Editing a nanobody against the ribonuclease P protein component

The target is the ribonuclease P protein component from Chloroflexota.

Target sequence: MIAVRSSVRRRYRLRSKDRFQQVRRQGRSYKHRLVILVTLPNDLPYSRFGFTASRRIGNAVKRNRARRLMREAVRLRLGDIKPGWDAVFIARKPIVDATFHEVRAACEALLTQADLLQHPDPNAISPRSP

Starting nanobody, numbered sequentially rather than by an antibody scheme: QVQLQESGGGLVQPGGSLRLSCAASGSGFSIFDVGWYRQDPGKGRELVALITAAGSTGYAGSVKGRFTISRDNAKNTVYLEMSSLKPEDTAVYYCNADATDRRGRDYEFWGQGTQVTVSS

The predicted pose of the binder on its target:
């Protein structure tokens, strides 16, 4: 099995500066102490993800770490995220002192609040949940 | 190394149906995400349907409800069932397989394309 350990596949990256700005202006936002999530529909067969950290976060090392942690948290849930959305994750200043587990929990909570996670159909025959 | 071969294209009237197949040779096909792209002359390729290695599917808004993507890993084949075809669906359709390994390296393979023409 091939797995991505340190990156999100290129298809799933929101790379256009104009689209980033559009999502931030027109999207619906969801807030957590560590991270803000902003979402906007995209009409594509997949969702795209952007990760940003402003200078308020700290120096380039701190900003790069923040982006990397959010990206890794989302990568672990890519298979569970609904298609058709552009989602921007924005680091908040407290993230600089957060562990990966805390960032992962924040991103998971935001994805849940935004209704972007697929849930098992209660009538499905798969016994994978407790 | 994966080689992809599309088939099932052709001429069909508006409202008609076609089934495209993307057959893979080589090992490891089940770990790839597979997408169907289409292209008009002189334009870029548009991804219209995607099926992930885990089996999740997604569709472009222009084909949602009319196209269905599926995979049969035992036969190393991905299918695109196209129904309610419109003249604007006319294009060369390409199969694309991609994966990323544990080190983060991307692998991408394309088929040669199959023509779909929707015309009265």
């Amino acid at each position: 099995m091939i797995a991505v350990r340190s990156s999100v596949r290129r298809r799933y990256r929101l790379r256009s500066k104009d689209r980033f700005q559009q999502v931030r202006r027109q999207g619906r936002s969801y807030k957590h102490r560590l991270v803000i999530l902003v979402t906007l529909p995209n009409d594509l067969p997949y969702s795209r993800f952007g990760f940003t950290a402003s200078r308020r976060i700290g120096n380039a090392v701190k900003r790069n770490r923040a982006r990397r942690l959010m990206r890794e948290a989302v990568r672990l849930r890519l298979g569970d995220i609904k298609p058709g959305w552009d989602a921007v994750f924005i680091a908040r200043k407290p993230i600089v002192d957060a562990t990966f587990h805390e960032v992962r929990a924040a991103c998971e909570a935001l994805l849940t609040q935004a209704d972007l996670l697929q849930h098992p159909d209660p009538n499905a025959i798969s016994p994978r949940s407790p | 190394q994966v080689q992809l071969q599309e088939s099932g294209g052709g001429l069909v009237q508006p409202g008609g149906s076609l089934r495209l197949s993307c057959a893979a040779s080589g090992s490891g096909f089940s770990i790839f995400d597979v997408g169907w792209y289409r292209q008009d002359p002189g334009k870029g390729r548009e991804l219209v349907a995607l099926i992930t290695a885990a089996g999740s599917t997604g569709y472009a808004g222009s084909v949602k409800g009319r196209f269905t993507i599926s995979r049969d890993n035992a036969k190393n084949t991905v299918y695109l069932e196209m129904s309610s075809l419109k003249p604007e669906d006319t294009a060369v359709y390409y199969c694309n397989a991609d994966a990323t390994d544990r080190r983060g390296r991307d692998y991408e393979f394309w088929g040669q394309g199959t023509q779909v023409t929707v015309s009265s």

Every structure and effect described here comes from computational prediction, not from measurement.

The first variant, F32W, is a poorer predicted binder than the starting design, which serves as the baseline. The binder's Phe32, in CDR1, has no steady contact with the target, and with the larger tryptophan the nanobody cannot be placed confidently. The contacts do not explain the loss.

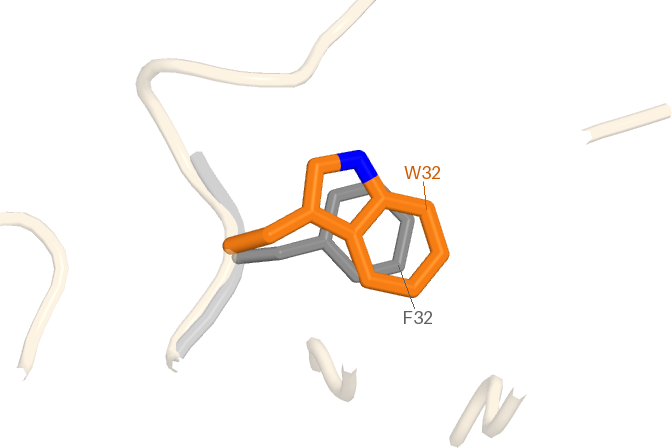
F32W, with the old side chain gray and the new one orange; target residues, blue in close-ups, are too distant to appear here. These views use one predicted model apiece and draw its polar contacts as dashes; the discussion ignores those that don't recur across predictions.

Combining L50Y with D101N gives a poorer predicted binder. Leu50 in CDR2 rests against the target's Arg11, a helical residue whose long side chain offers a partly nonpolar surface. Asp101 in CDR3 has no lasting partner on the target. The variant's pose is uncertain; tyrosine may be too bulky here, but either edit could be responsible.

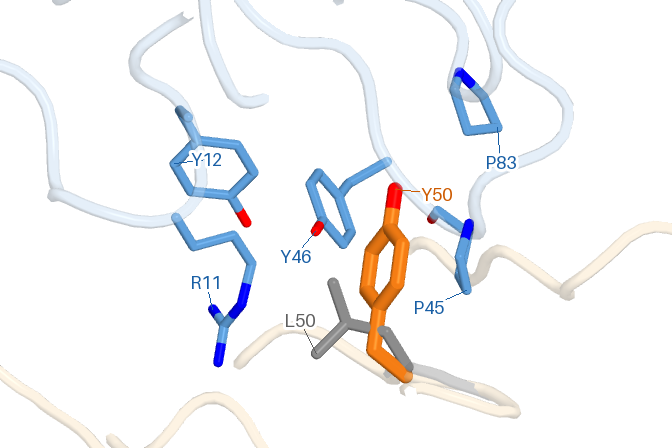
L50Y, shown with the target's Arg11, Tyr12, Pro45, Tyr46 and Pro83.

N96K makes the nanobody a poorer predicted binder. Asn96 in CDR3 just grazes the target's Arg11. Lysine would bring a positive charge close to that arginine, so repulsion is plausible, although there is no reliable pose to show it.

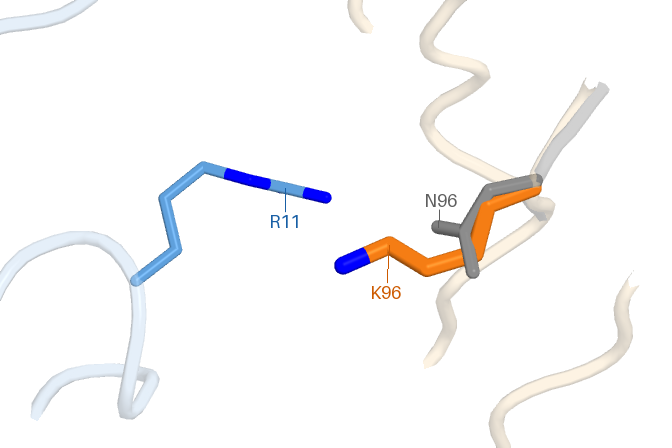
N96K beside the target's Arg11.

With L50E, the design is a poorer predicted binder. Glutamate could in principle pair with the target's Arg11, yet no dependable binding arrangement emerges. The inference is that the leucine's nonpolar packing matters more here than an opposite charge.

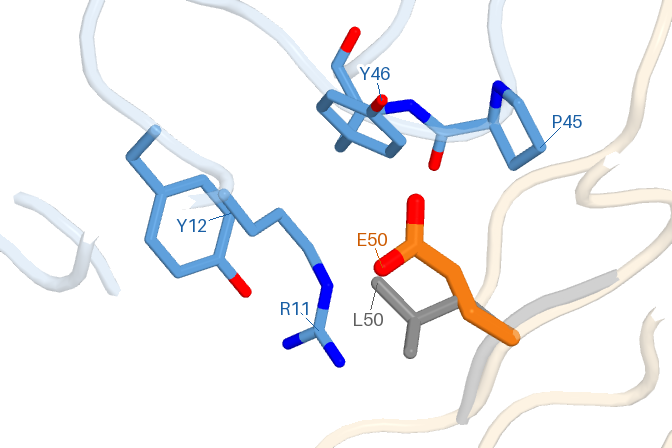
L50E among the target's Arg11, Tyr12, Pro45 and Tyr46.

The N96W variant is a poorer predicted binder. A small polar residue at the edge of the target's Arg11 becomes a large aromatic one, and the placement becomes doubtful. Since tryptophan is uncharged, limited room could account for both this result and the lysine one.

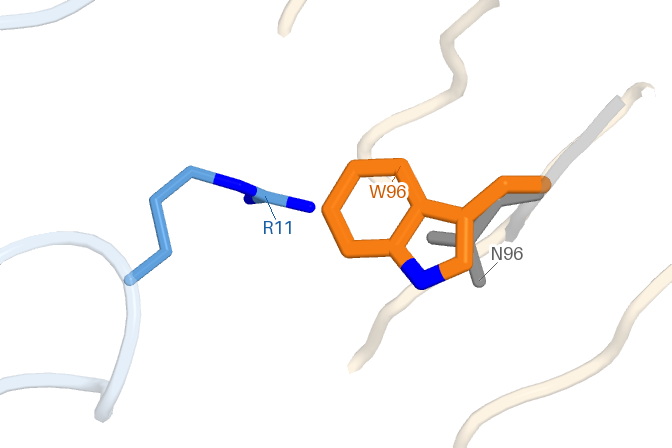
N96W next to the target's Arg11.

G58N yields a poorer predicted binder. Gly58 in CDR2 brushes two loop prolines of the target, Pro45 and Pro83. Asparagine adds a polar side chain near these nonpolar rings and may obstruct their approach, though its own contacts cannot be assigned.

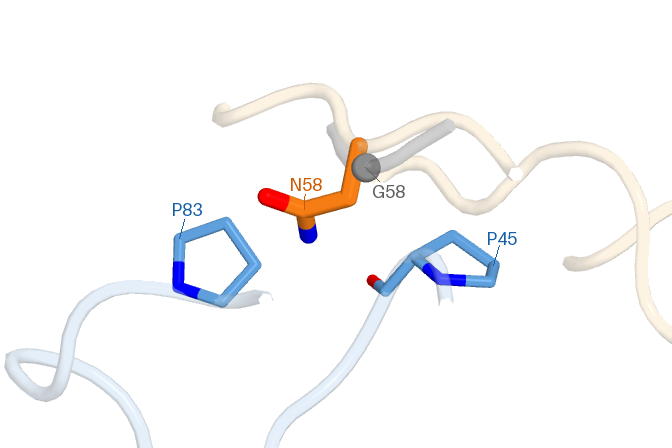
G58N with the target's Pro45 and Pro83.

Together, L50A and T100S produce a poorer predicted binder. Alanine removes most of the side chain that lies against the target's Arg11, while serine takes a methyl group from CDR3's Thr100, which lightly touches the target's Arg9. No clear pose results. Lost packing is a reasonable guess, but the two edits cannot be separated.

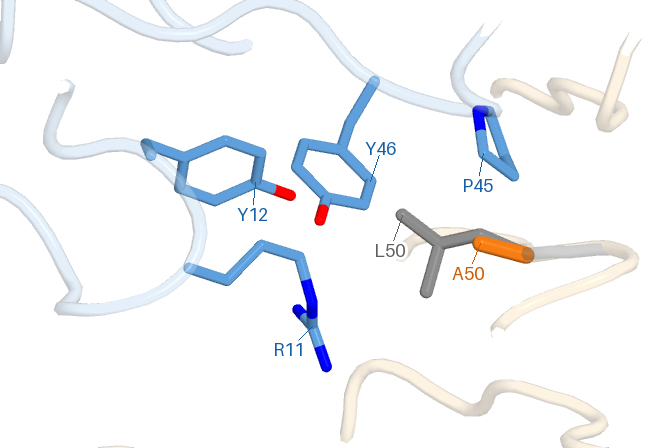
L50A, with the target's Arg11, Tyr12, Pro45 and Tyr46 drawn.

G58A is a poorer predicted binder than the baseline. Just one added methyl group near the target's Pro45 and Pro83 leaves the complex uncertain. Taken with the asparagine result, this suggests that position 58 either lacks room for a side chain or needs a backbone shape that glycine adopts most easily.

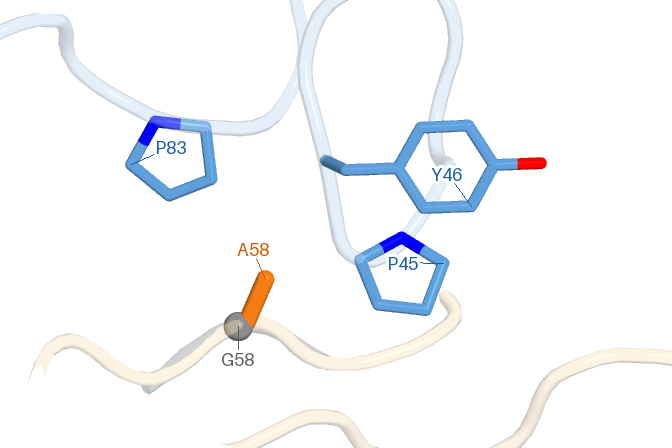
G58A near the target's Pro45, Tyr46 and Pro83.

The edit L50G leads to a poorer predicted binder. It deletes the side chain that meets the target's Arg11, and the nanobody has no well-defined placement. This supports a packing role for leucine, although glycine may also loosen the local backbone.

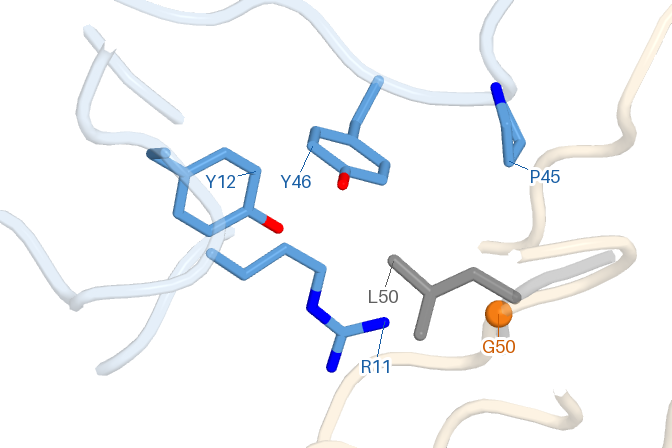
L50G alongside the target's Arg11, Tyr12, Pro45 and Tyr46.

N96D results in a poorer predicted binder. Aspartate is about the size of asparagine and opposite in charge to the target's nearby Arg11, yet it gives no trustworthy pose. Neither bulk nor positive charge explains all three replacements, so the neutral amide itself may be what suits position 96.

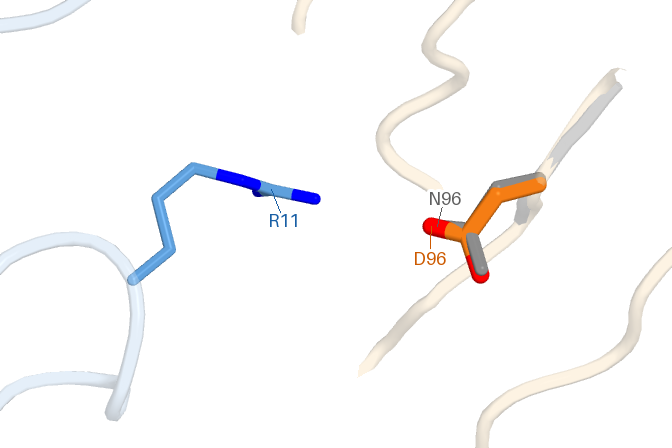
N96D and the target's Arg11.

A variant carrying I31V and Y59N is a poorer predicted binder. Ile31 in CDR1 makes no stable target contact, and Tyr59 in CDR2 only skims the target's loop at Asp43, Leu44 and Pro45. Both side chains shrink and the pose is unresolved, but such faint contacts offer little explanation. The starting design remains the baseline.

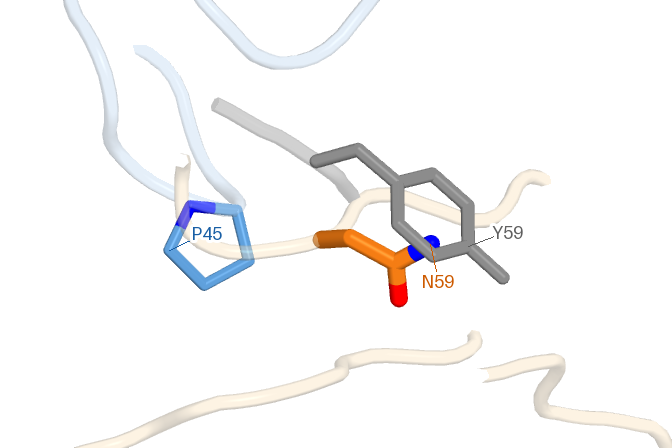
Y59N beside the target's Pro45.

Pairing T52N with D101S gives a better predicted binder. Thr52 in CDR2 has no steady target contact, whereas Asn52, in a shifted pose, hydrogen-bonds to the backbone of the target's Gly79, near the end of a helix. Position 101 has no consistent contact before or after, though serine removes a negative charge from CDR3. The new bond may help in this pose, but neither edit can be credited alone. Both enter the baseline.

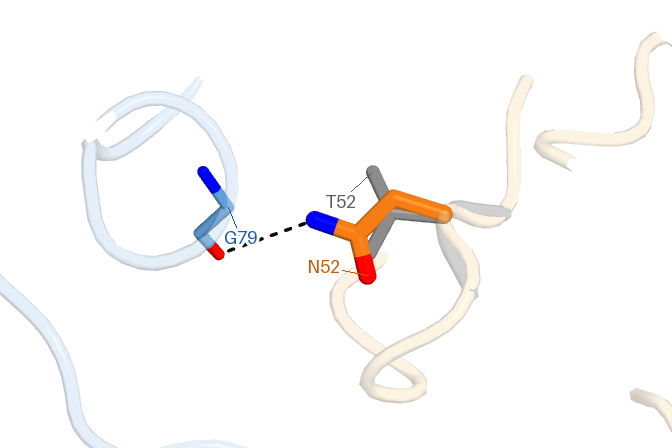
T52N with the target's Gly79.

Against this baseline, L50Y with R102H is a far poorer predicted binder. Leu50 still leans on the target's Arg11, while the binder's Arg102 in CDR3 has no regular target partner. The variant cannot be positioned reliably. Tyrosine at position 50 now appears in two losing pairs, which casts suspicion on it without isolating it.

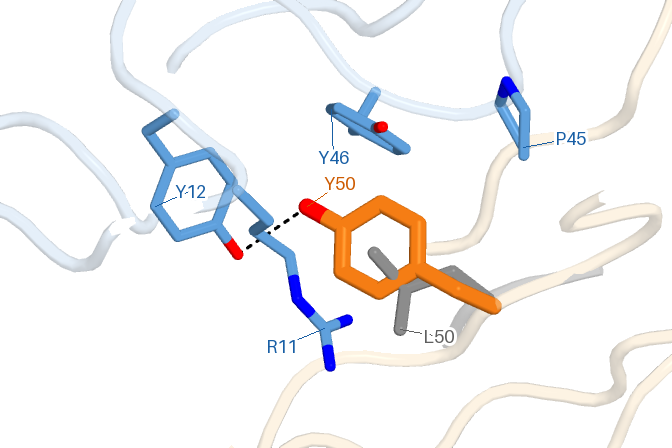
L50Y amid the target's Arg11, Tyr12, Pro45 and Tyr46.

L50I makes a far poorer predicted binder. Isoleucine matches leucine in size and nonpolar character but branches closer to the backbone, and no convincing pose survives the swap. The fit against the target's Arg11 therefore seems to depend on shape as well as hydrophobicity.

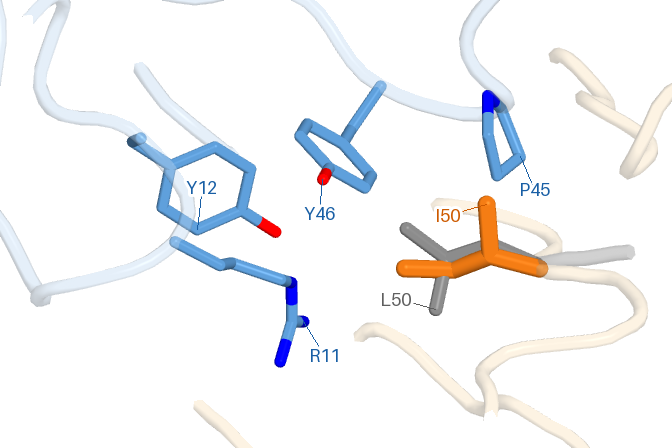
L50I, shown with the target's Arg11, Tyr12, Pro45 and Tyr46.

With L50E and D98E, the nanobody is a far poorer predicted binder. Both positions engage the target's Arg11, Leu50 by packing and Asp98, in CDR3, through a salt bridge. Glutamate at 98 keeps the charge but extends it by one carbon, which might misalign the bridge. However, the new contacts are unknown, and L50E alone is unfavorable in the starting design, so the effect of D98E remains open.

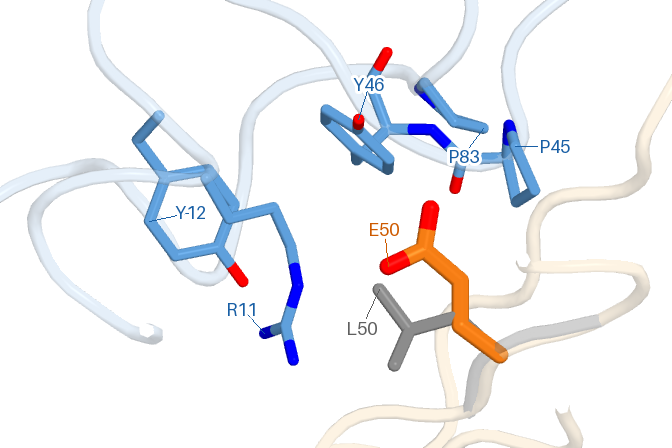
L50E with the target's Arg11, Tyr12, Pro45, Tyr46 and Pro83.

The D33N variant is a better predicted binder. Asp33 in CDR1 hydrogen-bonds to the target's Tyr12, while the neutral Asn33 only grazes the target's Tyr12, Leu78 and Gly79. The pose shifts, however. The binder's Asn52 now packs against the target's Gly79 and moves its hydrogen bond from that residue's backbone to the backbone of Ile81. The binder's Ala53 gains a backbone-to-backbone bond with Gly79, and framework Gly61 loses one with the target's Asp43. The benefit may come from this reseating of CDR2. D33N is carried forward.

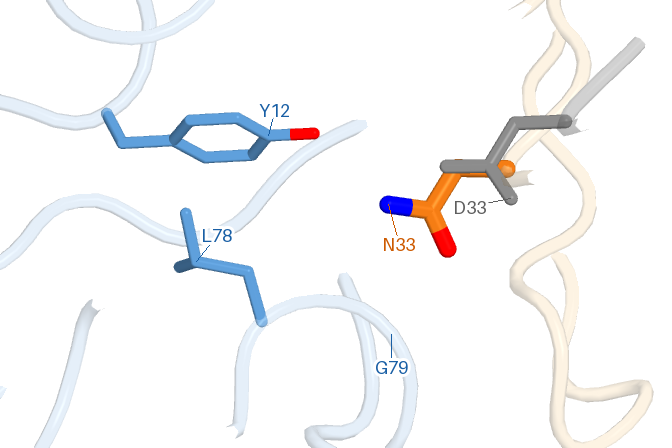
D33N near the target's Tyr12, Leu78 and Gly79.

D98A leaves the design a far poorer predicted binder. In the baseline, Asp98 lies against the target's Val8 and forms the salt bridge with Arg11. Alanine has no carboxylate, and the complex becomes ill-defined. Because this edit comes alone, it suggests that the charge pair is an anchor of the interface.

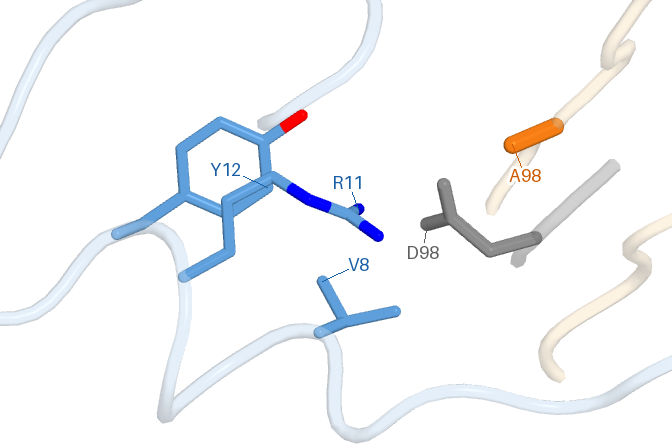
D98A with the target's Val8, Arg11 and Tyr12.

N52T and F109L together give a far better predicted binder. Restoring threonine at 52 gives up asparagine's packing against the target's Gly79 and its bond to Ile81, leaving only light contact with those residues and Pro83. In CDR3, Phe109 has no steady target contact, but the smaller Leu109 settles against the target's nonpolar Met1. Meanwhile, the binder's Asn33 gains hydrogen bonds to the target's Tyr12 and the backbone of Leu78, a role suited to an amide that can both donate and accept. These gains plausibly outweigh the lost contacts, though each edit's share is unknown. Both are kept.

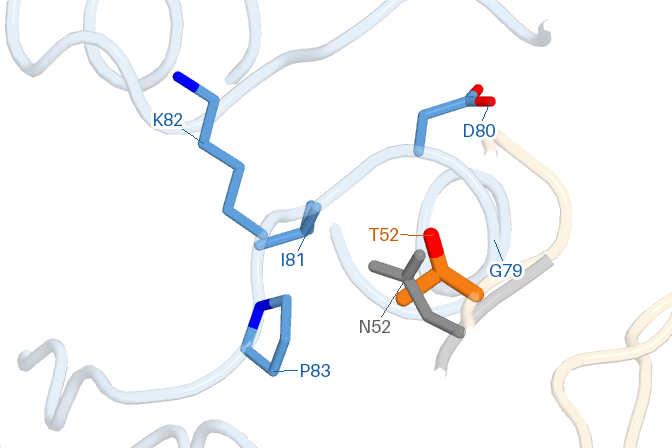
N52T beside the target's Gly79, Asp80, Ile81, Lys82 and Pro83.

This last variant is the best overall, a far better predicted binder than the start, with a confidently modelled interface. It carries D33N, D101S and F109L, with position 52 back at its original threonine.

Final sequence: QVQLQESGGGLVQPGGSLRLSCAASGSGFSIFNVGWYRQDPGKGRELVALITAAGSTGYAGSVKGRFTISRDNAKNTVYLEMSSLKPEDTAVYYCNADATSRRGRDYELWGQGTQVTVSS

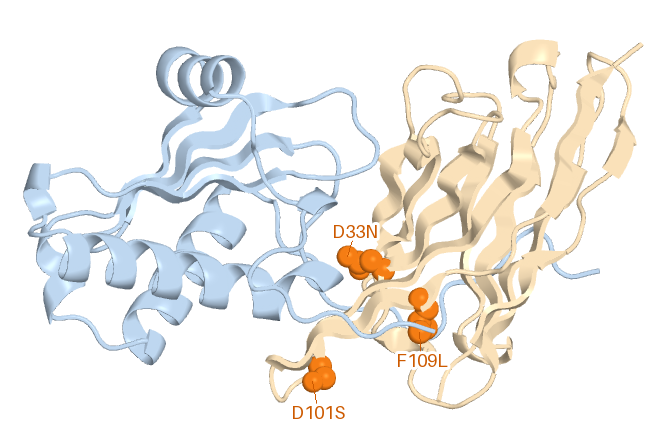
The whole final complex, with the target pale blue, the binder pale orange and the side chains changed by D33N, D101S and F109L as orange spheres.

The predictions favor a binder that meets this target's arginines with well-placed acidic and polar groups. In the final model, the binder's Asp98 forms salt bridges with Arg9 and Arg11, Asp106 with Arg9 and Arg75, and Glu108 with Arg11, although positions 106 and 108 are untested. The binder's Tyr37 and Asn96 add hydrogen bonds to Arg11.

They also favor a neutral amide at binder position 33, facing the target's Tyr12 and Leu78, and a CDR2 whose Ala53 and Ala54 bond backbone to backbone with the target's Gly79. Nonpolar contacts come from framework Leu47 on the target's Pro45 and Tyr46, and from Leu109 on its Met1.

Finally, the predictions favor keeping leucine at 50, glycine at 58, asparagine at 96 and aspartate at 98. They argue against enlarging Phe32, adding a side chain at 58, removing the carboxylate at 98, or reshaping Leu50 even to isoleucine. Nearness to an arginine is not reason enough to add an acid, since doing so at either 50 or 96 gives a poorer predicted binder.